# Exploring mutations in a minibinder against acylphosphatase

The target is acylphosphatase from Latilactobacillus sakei subsp. sakei.

Target sequence: MQKAVQLDVFGRVQGVGFRWTTKLVADRLGITGTVSNQPDGSVKIIAMGPDAILEQFIGAVKASPTPSGRVDRVVQTPLQDVSACHKFSVVG

Starting binder sequence: SKKEKIEKKLKRFIKNAESLIKLMKELYKNNKKDKKKRKEVKKVVKKLSKRLKKVKKRAKKGKITAEEAFEELKKIFDELIKYFP

Modelled complex:
Amino acid sequence: MQKAVQLDVFGRVQGVGFRWTTKLVADRLGITGTVSNQPDGSVKIIAMGPDAILEQFIGAVKASPTPSGRVDRVVQTPLQDVSACHKFSVVG
Amino acid sequence: SKKEKIEKKLKRFIKNAESLIKLMKELYKNNKKDKKKRKEVKKVVKKLSKRLKKVKKRAKKGKITAEEAFEELKKIFDELIKYFP
């Protein structure tokens, strides 16, 4: 039941504490992976965990984990054969 | 309902603000590069913790609306994110 997903998050998501509050949510849920700012203004998330918990995490991301952010669109891409992570890290 | 959605988001933002303040405390507590920065952060943590507690109390008691609490939380987050590049 372990799944991995990439989330590409578009909106007002850089410079608003989005990455760090995403990490807080991930840590709380036991989700591992990474979050990084992208040059195009989007945020890229790699998230791994049990399917049901991953759905909770994705819902929190879509609702914006910071009051200073606004999520306009999320592109979800299922991932196969990703390396296991032991924590959730802000990497860029 | 719209009101329920706002209240659920409010609770989540409060929880995230509490966690960010704690994380800021831990990150700068062990930062030995700049004593002036550590002292500044200590003051900011104290100030924002008091403001957050006040928002929590007033919202719970119904002394401010959910929208007013949200606006105060945005102000608190705007200060916090200056310490998380």

Every structure and outcome here is a computed prediction about the interface, and none has been measured in a laboratory.

## 1. K15->E/F77->S

In the starting binder, K15 on helix 1 lies against the target's R28, which is also positively charged. F77, on helix 3, rests on target T21, T66 and P67.

This candidate is predicted to bind worse and is set aside. E15 hardly reaches R28. S77 hydrogen bonds to T66 and S68 and still touches P67, but leaves T21, while binder L23 loses target W20. The new hydrogen bonds may be a poor trade for aromatic packing, though either mutation could be responsible.

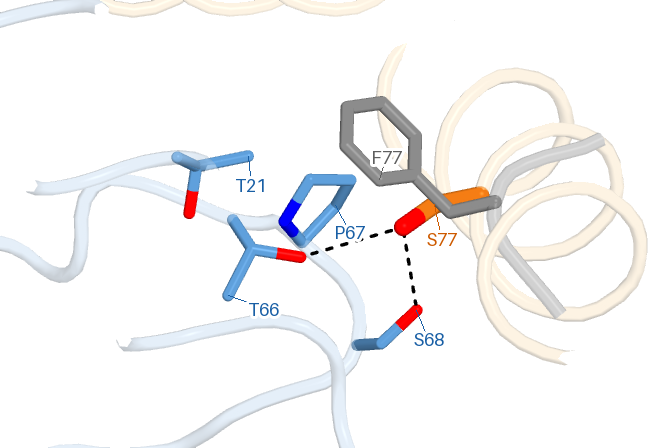
F77->S, with the old side chain in gray, the new one in orange, and target T21, T66, P67 and S68 in blue. In every panel, a dashed line is a polar contact in that particular model; the text goes by what most predictions agree on, which may be fewer bonds.

## 2. S19->E

Binder S19, on helix 1, touches target L24 and hydrogen bonds to R28.

With glutamate here, predicted binding is about the same, so the starting design stays. E19 keeps the L24 contact but gives up the hydrogen bond and forms no salt bridge. Placing an acid near an arginine does not guarantee that they pair.

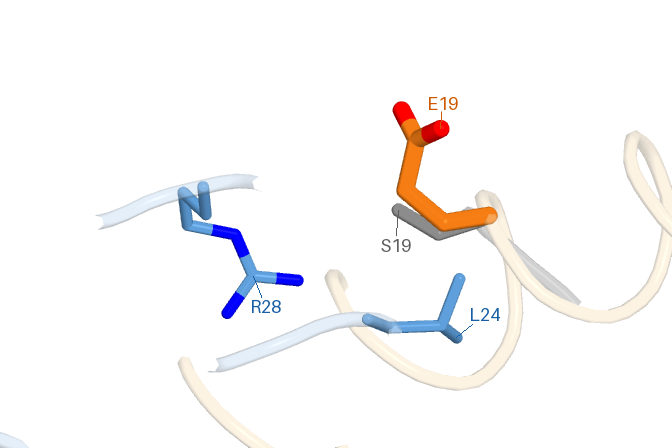
S19->E beside target L24 and R28.

## 3. F70->E/F77->R

Two phenylalanines on helix 3 become charged. F70 lies against target P67, and F77 covers T21, T66 and P67.

The result is a large predicted loss, and neither mutation is kept. The binder cannot be placed reliably, so there are no new contacts to interpret. Charged groups are costly to remove from water, which plausibly makes them poor replacements for rings around a proline.

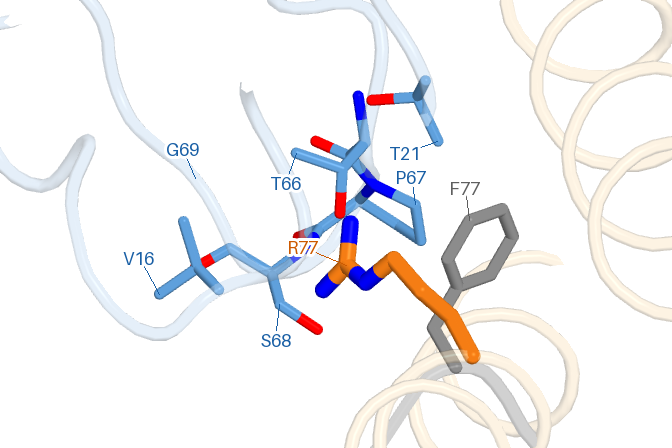
F77->R, with the candidate overlaid on the earlier pose, near target T21, T66, P67 and S68.

## 4. F13->Y/L20->F

On helix 1, F13 sits along the target loop at P65, T66 and P67, while L20 meets the target helix at T21 and L24.

The modelled interaction gets stronger, making this the best design so far. Y13 preserves the loop packing and adds a hydrogen bond to the backbone of target S64. F20 reaches target W20 as well as T21 and L24, and binder L23 gains L24. Each mutation extends an existing fit, a likely reason for the gain, but their shares cannot be separated.

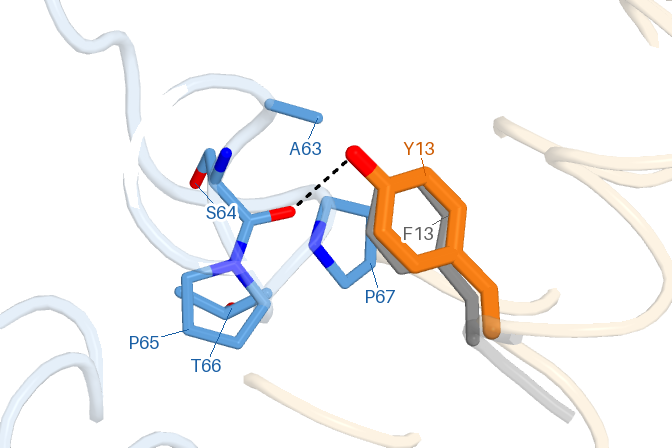
F13->Y alongside target A63, S64, P65, T66 and P67.

## 5. K15->Y/S19->W

Aromatic side chains replace binder K15, which touches target R28, and S19, which contacts L24 and hydrogen bonds to R28.

This candidate is a much poorer predicted binder and is dropped. Y15 still meets R28 and W19 meets L24, but the hydrogen bond disappears. Binder L23 also loses target L24, and binder F77 loses T66. These wider changes suggest that the added bulk disturbs how the helices sit.

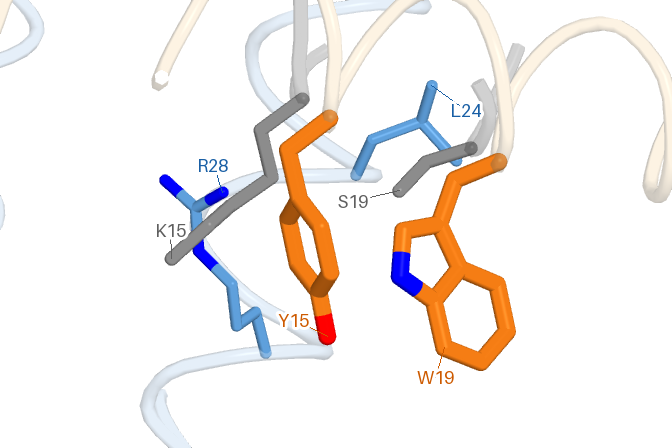
K15->Y/S19->W next to target L24 and R28.

## 6. K15->R

Binder K15, resting against target R28, is exchanged for another positive residue.

The modelled interaction is essentially unchanged, and lysine stays. R15 also lies against R28, with their like charges close together. The swap appears to offer no new attraction.

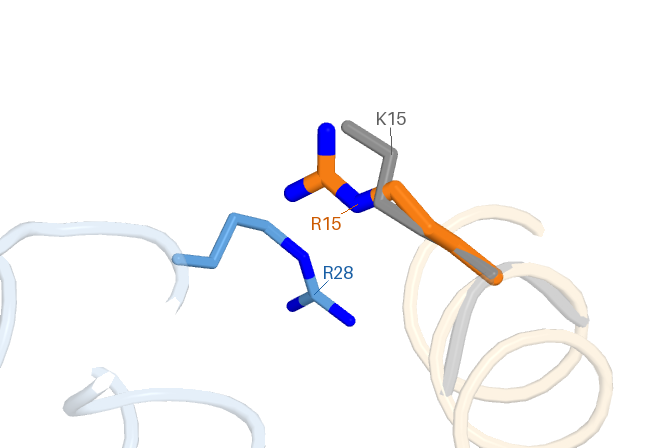
K15->R beside target R28.

## 7. S19->A/K74->E

Binder S19 contacts target L24 and hydrogen bonds to R28. K74, on helix 3, leans on target P67 and S68.

Together the mutations are predicted to destabilize the complex greatly, so both are discarded. A19 retains L24 but has no hydroxyl for R28, and E74 only grazes the loop. Loosening the hold of both helices at once may explain the size of the loss.

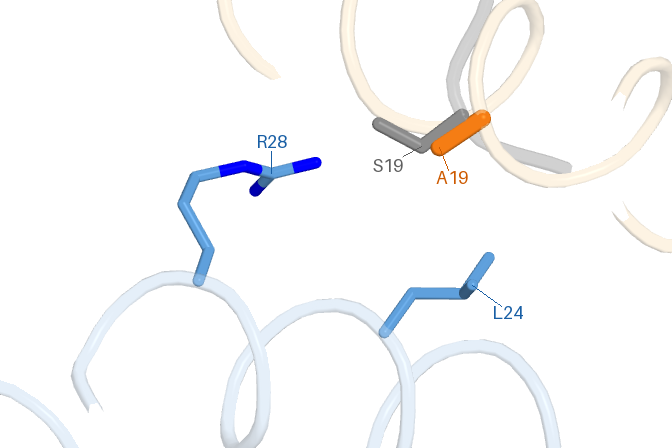
S19->A with target L24 and R28.

## 8. S19->D

Aspartate replaces binder S19, the serine that touches target L24 and hydrogen bonds to R28.

The candidate is predicted to bind better, and D19 joins Y13 and F20 in the best design so far. It keeps the L24 contact and forms a salt bridge with R28. Glutamate carries the same charge but makes no such bridge in candidate 2, so aspartate's shorter side chain probably positions the carboxylate better.

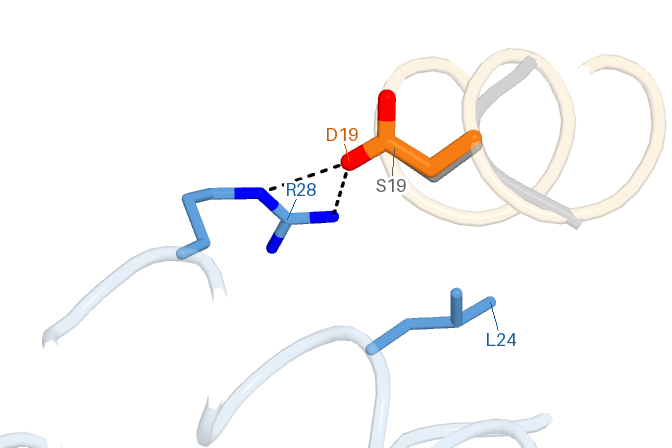
S19->D beside target L24 and R28.

## 9. Y13->V/I81->T

Binder Y13 hydrogen bonds to the target's S64 backbone and lies across P65, T66 and P67. I81, on helix 3, contacts target V16 and G17.

A predicted loss follows, and the pair is not kept. V13 reaches only P67. T81 loses G17 but still touches V16 and hydrogen bonds to its backbone. Valine's reduced coverage of the loop is a likely cause, though this pairing does not isolate it.

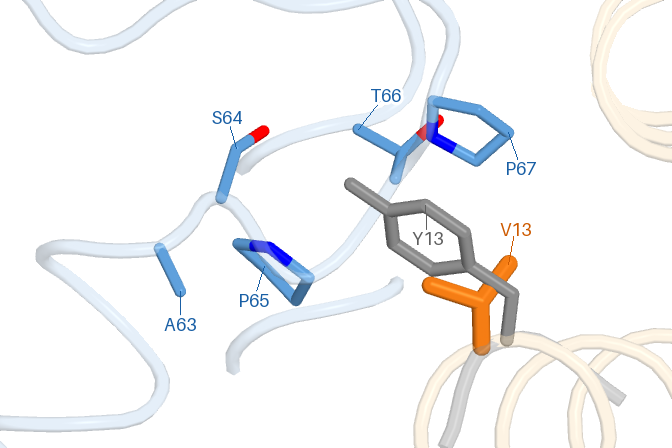
Y13->V alongside the target stretch from A63 to P67.

## 10. K74->Y/F77->M

Both mutations fall on helix 3, where K74 meets target P67 and S68, and F77 meets T21, T66 and P67.

The modelled interaction gets much weaker, and the candidate is rejected. No dependable arrangement of the complex emerges, so contacts cannot explain the result. Each replacement of F77 so far accompanies a loss, which suggests that its ring matters, but each comes with a second mutation.

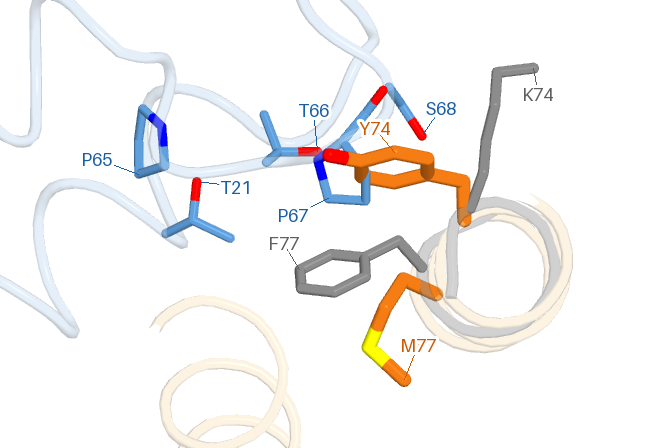
K74->Y/F77->M, superimposed on the earlier pose, with target T21 and P65 through S68.

## 11. Y13->M

Methionine takes the place of binder Y13, which spans target P65, T66 and P67 and hydrogen bonds to the S64 backbone.

This single mutation is predicted to bind worse, so tyrosine stays. M13 touches P65, T66 and P67 but lacks the hydrogen bond. Simply covering the loop seems insufficient: tyrosine's hydroxyl, its rigid ring or both probably contribute.

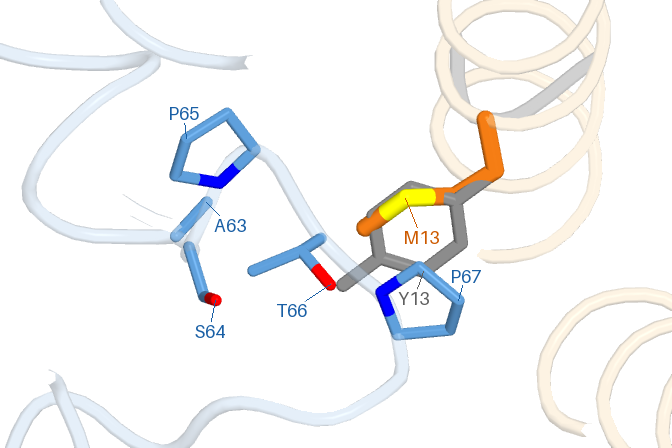
Y13->M near target S64, P65, T66 and P67.

## 12. K9->L

Binder K9, on helix 1, only brushes target A63.

Leucine makes no appreciable difference to predicted binding and is not adopted. L9 is just as marginal a neighbor of A63, although binder R12 picks up a contact with target A60. Position 9 is probably too peripheral for a hydrophobic side chain to bury much surface.

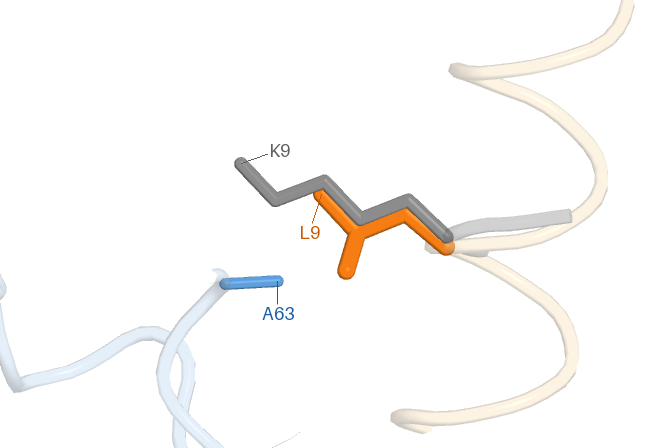
K9->L with target A63.

## 13. F20->A

This mutation removes the ring of binder F20, which rests on target W20, T21 and L24.

The result is a poorer predicted binder, and F20 is retained. A20 scarcely reaches L24. Binder P85 also loses its backbone hydrogen bond to target R19, while binder R12 gains A60. A methyl group is probably too small to fill the space against the target helix.

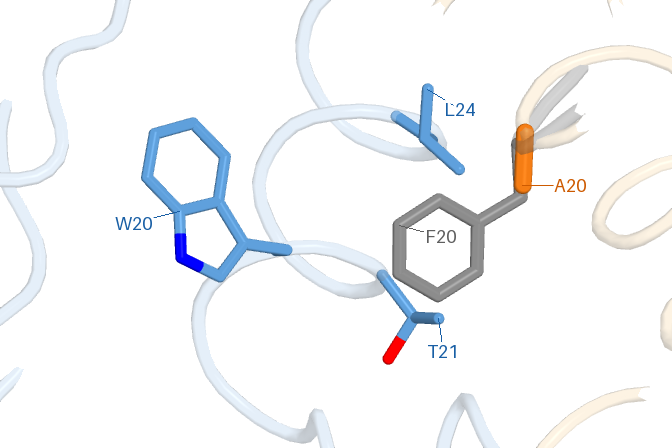
F20->A facing target W20, T21 and L24.

## 14. D19->W/F84->N

Binder D19 touches target L24 and forms the salt bridge with R28. F84, in the binder's terminal loop, lies against target W20.

The pair is predicted to bind far worse and is abandoned. The binder's placement is too uncertain to assign contacts. Tryptophan cannot form the salt bridge and asparagine offers little nonpolar surface, so either mutation could contribute.

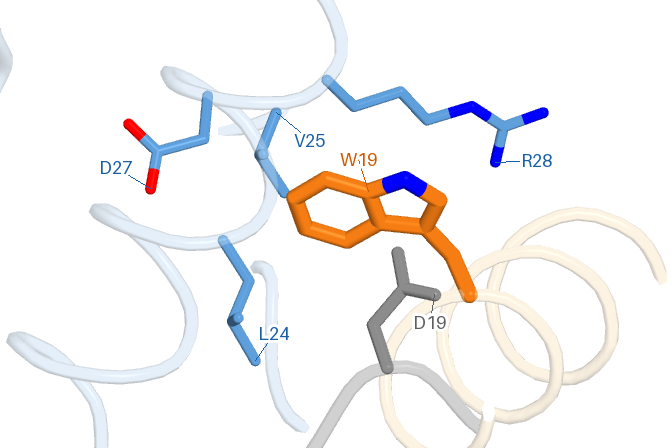
D19->W among target L24, V25, D27 and R28.

## 15. K74->A/F84->L

Smaller side chains replace binder K74, which contacts target P67 and S68, and F84, which contacts target W20.

These mutations are predicted to destabilize the complex, and neither is carried forward. A74 keeps only P67. L84 still touches W20, as binder P85 now does, but binder F20 loses W20 and P85 loses its backbone hydrogen bond to target R19. Rearranged packing around the tryptophan, the missing S68 contact or both may account for the loss.

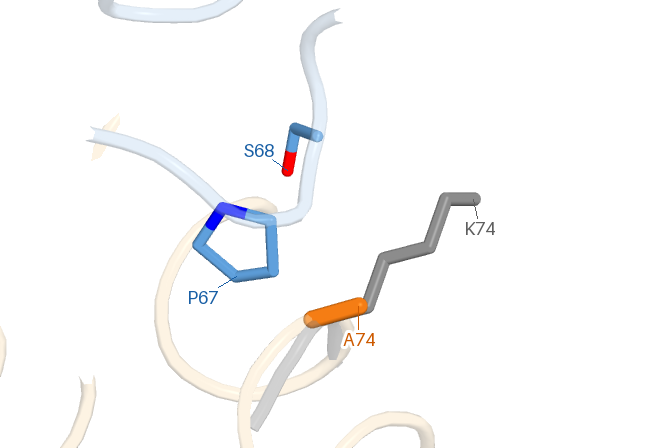
K74->A beside target P67 and S68.

## 16. R12->W/I81->N

Binder R12, on helix 1, makes only glancing contact with target A60 and A63. I81 sits against target V16 and G17.

This candidate brings a predicted gain and becomes the best design so far. W12 spreads over A60, A63, S64 and P65. N81 loses G17 but touches V16 and hydrogen bonds to its backbone. Tryptophan's broad packing is a plausible source of the gain, though neither mutation is tested alone. T81 makes the same contacts as N81 in candidate 9, so that hydrogen bond does not ensure a gain.

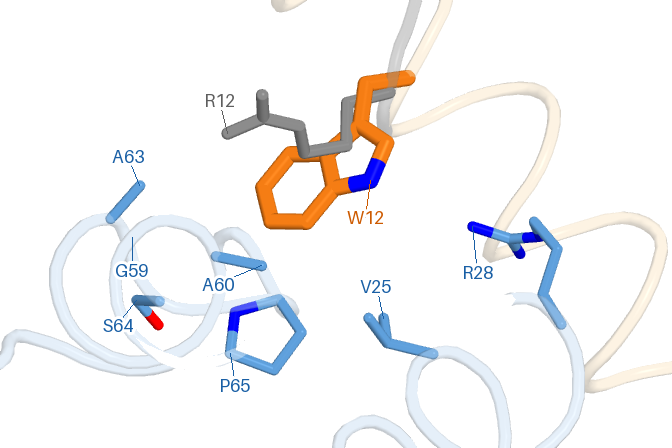
R12->W with target residues including A60, A63, S64 and P65.

## 17. K47->R

Binder K47 sits on helix 2 and has no consistent contact with the target.

Predicted binding holds about level, and lysine remains. R47 finds no lasting partner either, as might be expected for a conservative swap away from the interface.

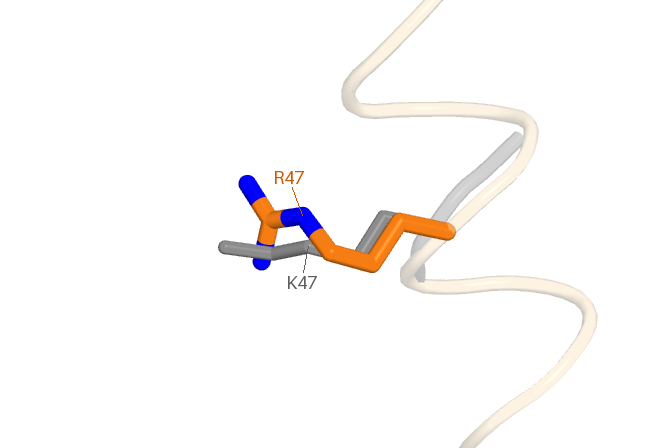
K47->R, with no target residue close enough to be drawn.

## 18. F20->L/F84->G

Binder F20, which contacts target W20, T21 and L24, returns to leucine. F84, another partner of target W20, loses its side chain.

The modelled interaction weakens, so both phenylalanines stay. L20 reaches the same residues as F20, but G84 hardly meets W20. Binder M24 and P85 gain contact with W20 and binder N16 with L24, while binder K15 loses R28 and L23 loses L24. The shifted contacts apparently fail to replace the aromatic packing, though the cost of each mutation is unresolved.

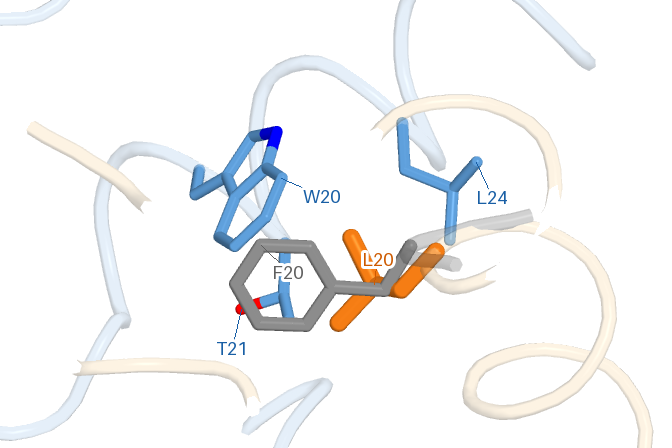
F20->L facing target W20, T21 and L24.

## The final design and what this target favors

The best design overall is candidate 16, which carries R12->W/F13->Y/S19->D/L20->F/I81->N. It is predicted to bind far better than the starting design, and its interface is modelled with confidence.

Final binder sequence: SKKEKIEKKLKWYIKNAEDFIKLMKELYKNNKKDKKKRKEVKKVVKKLSKRLKKVKKRAKKGKITAEEAFEELKKIFDELNKYFP

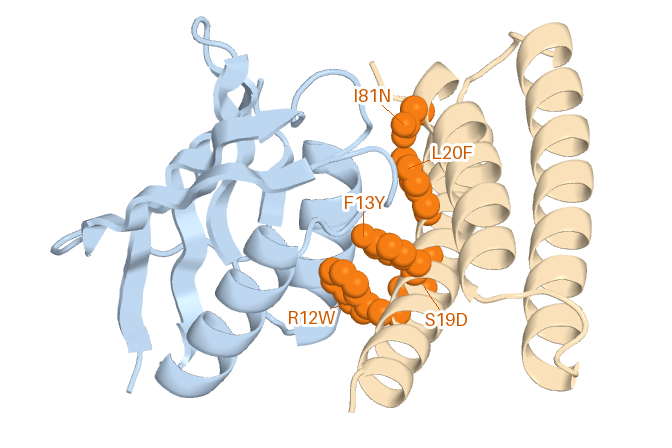
The whole final complex, with the target in pale blue, the binder in pale orange and the side chains that differ from the start as orange spheres.

The predictions favor aromatic side chains around the target's P65 to P67 loop. Binder W12 covers the stretch leading into it, Y13 combines packing with a hydrogen bond to the S64 backbone, and F77 spans the loop and target T21. In support, binder K74 lies against P67 and S68, D78 hydrogen bonds to S68, and N16 hydrogen bonds to the P65 backbone and to R28.

Along the target helix, they favor large nonpolar residues at binder positions 20, 23 and 84, gathered around target W20, with F20 and L23 also reaching L24. Position 19 is best served by a short acid that pairs with target R28. Position 81 accepts an asparagine that hydrogen bonds to the target's V16 backbone, and the backbone of binder P85 engages target R19.

Single mutations give the clearest support for Y13, D19 and F20. Paired mutations argue more tentatively against replacing K74 or F77, shrinking F84, or putting tryptophan or alanine at position 19. The peripheral swaps at positions 9 and 47, like arginine at 15, offer no predicted benefit.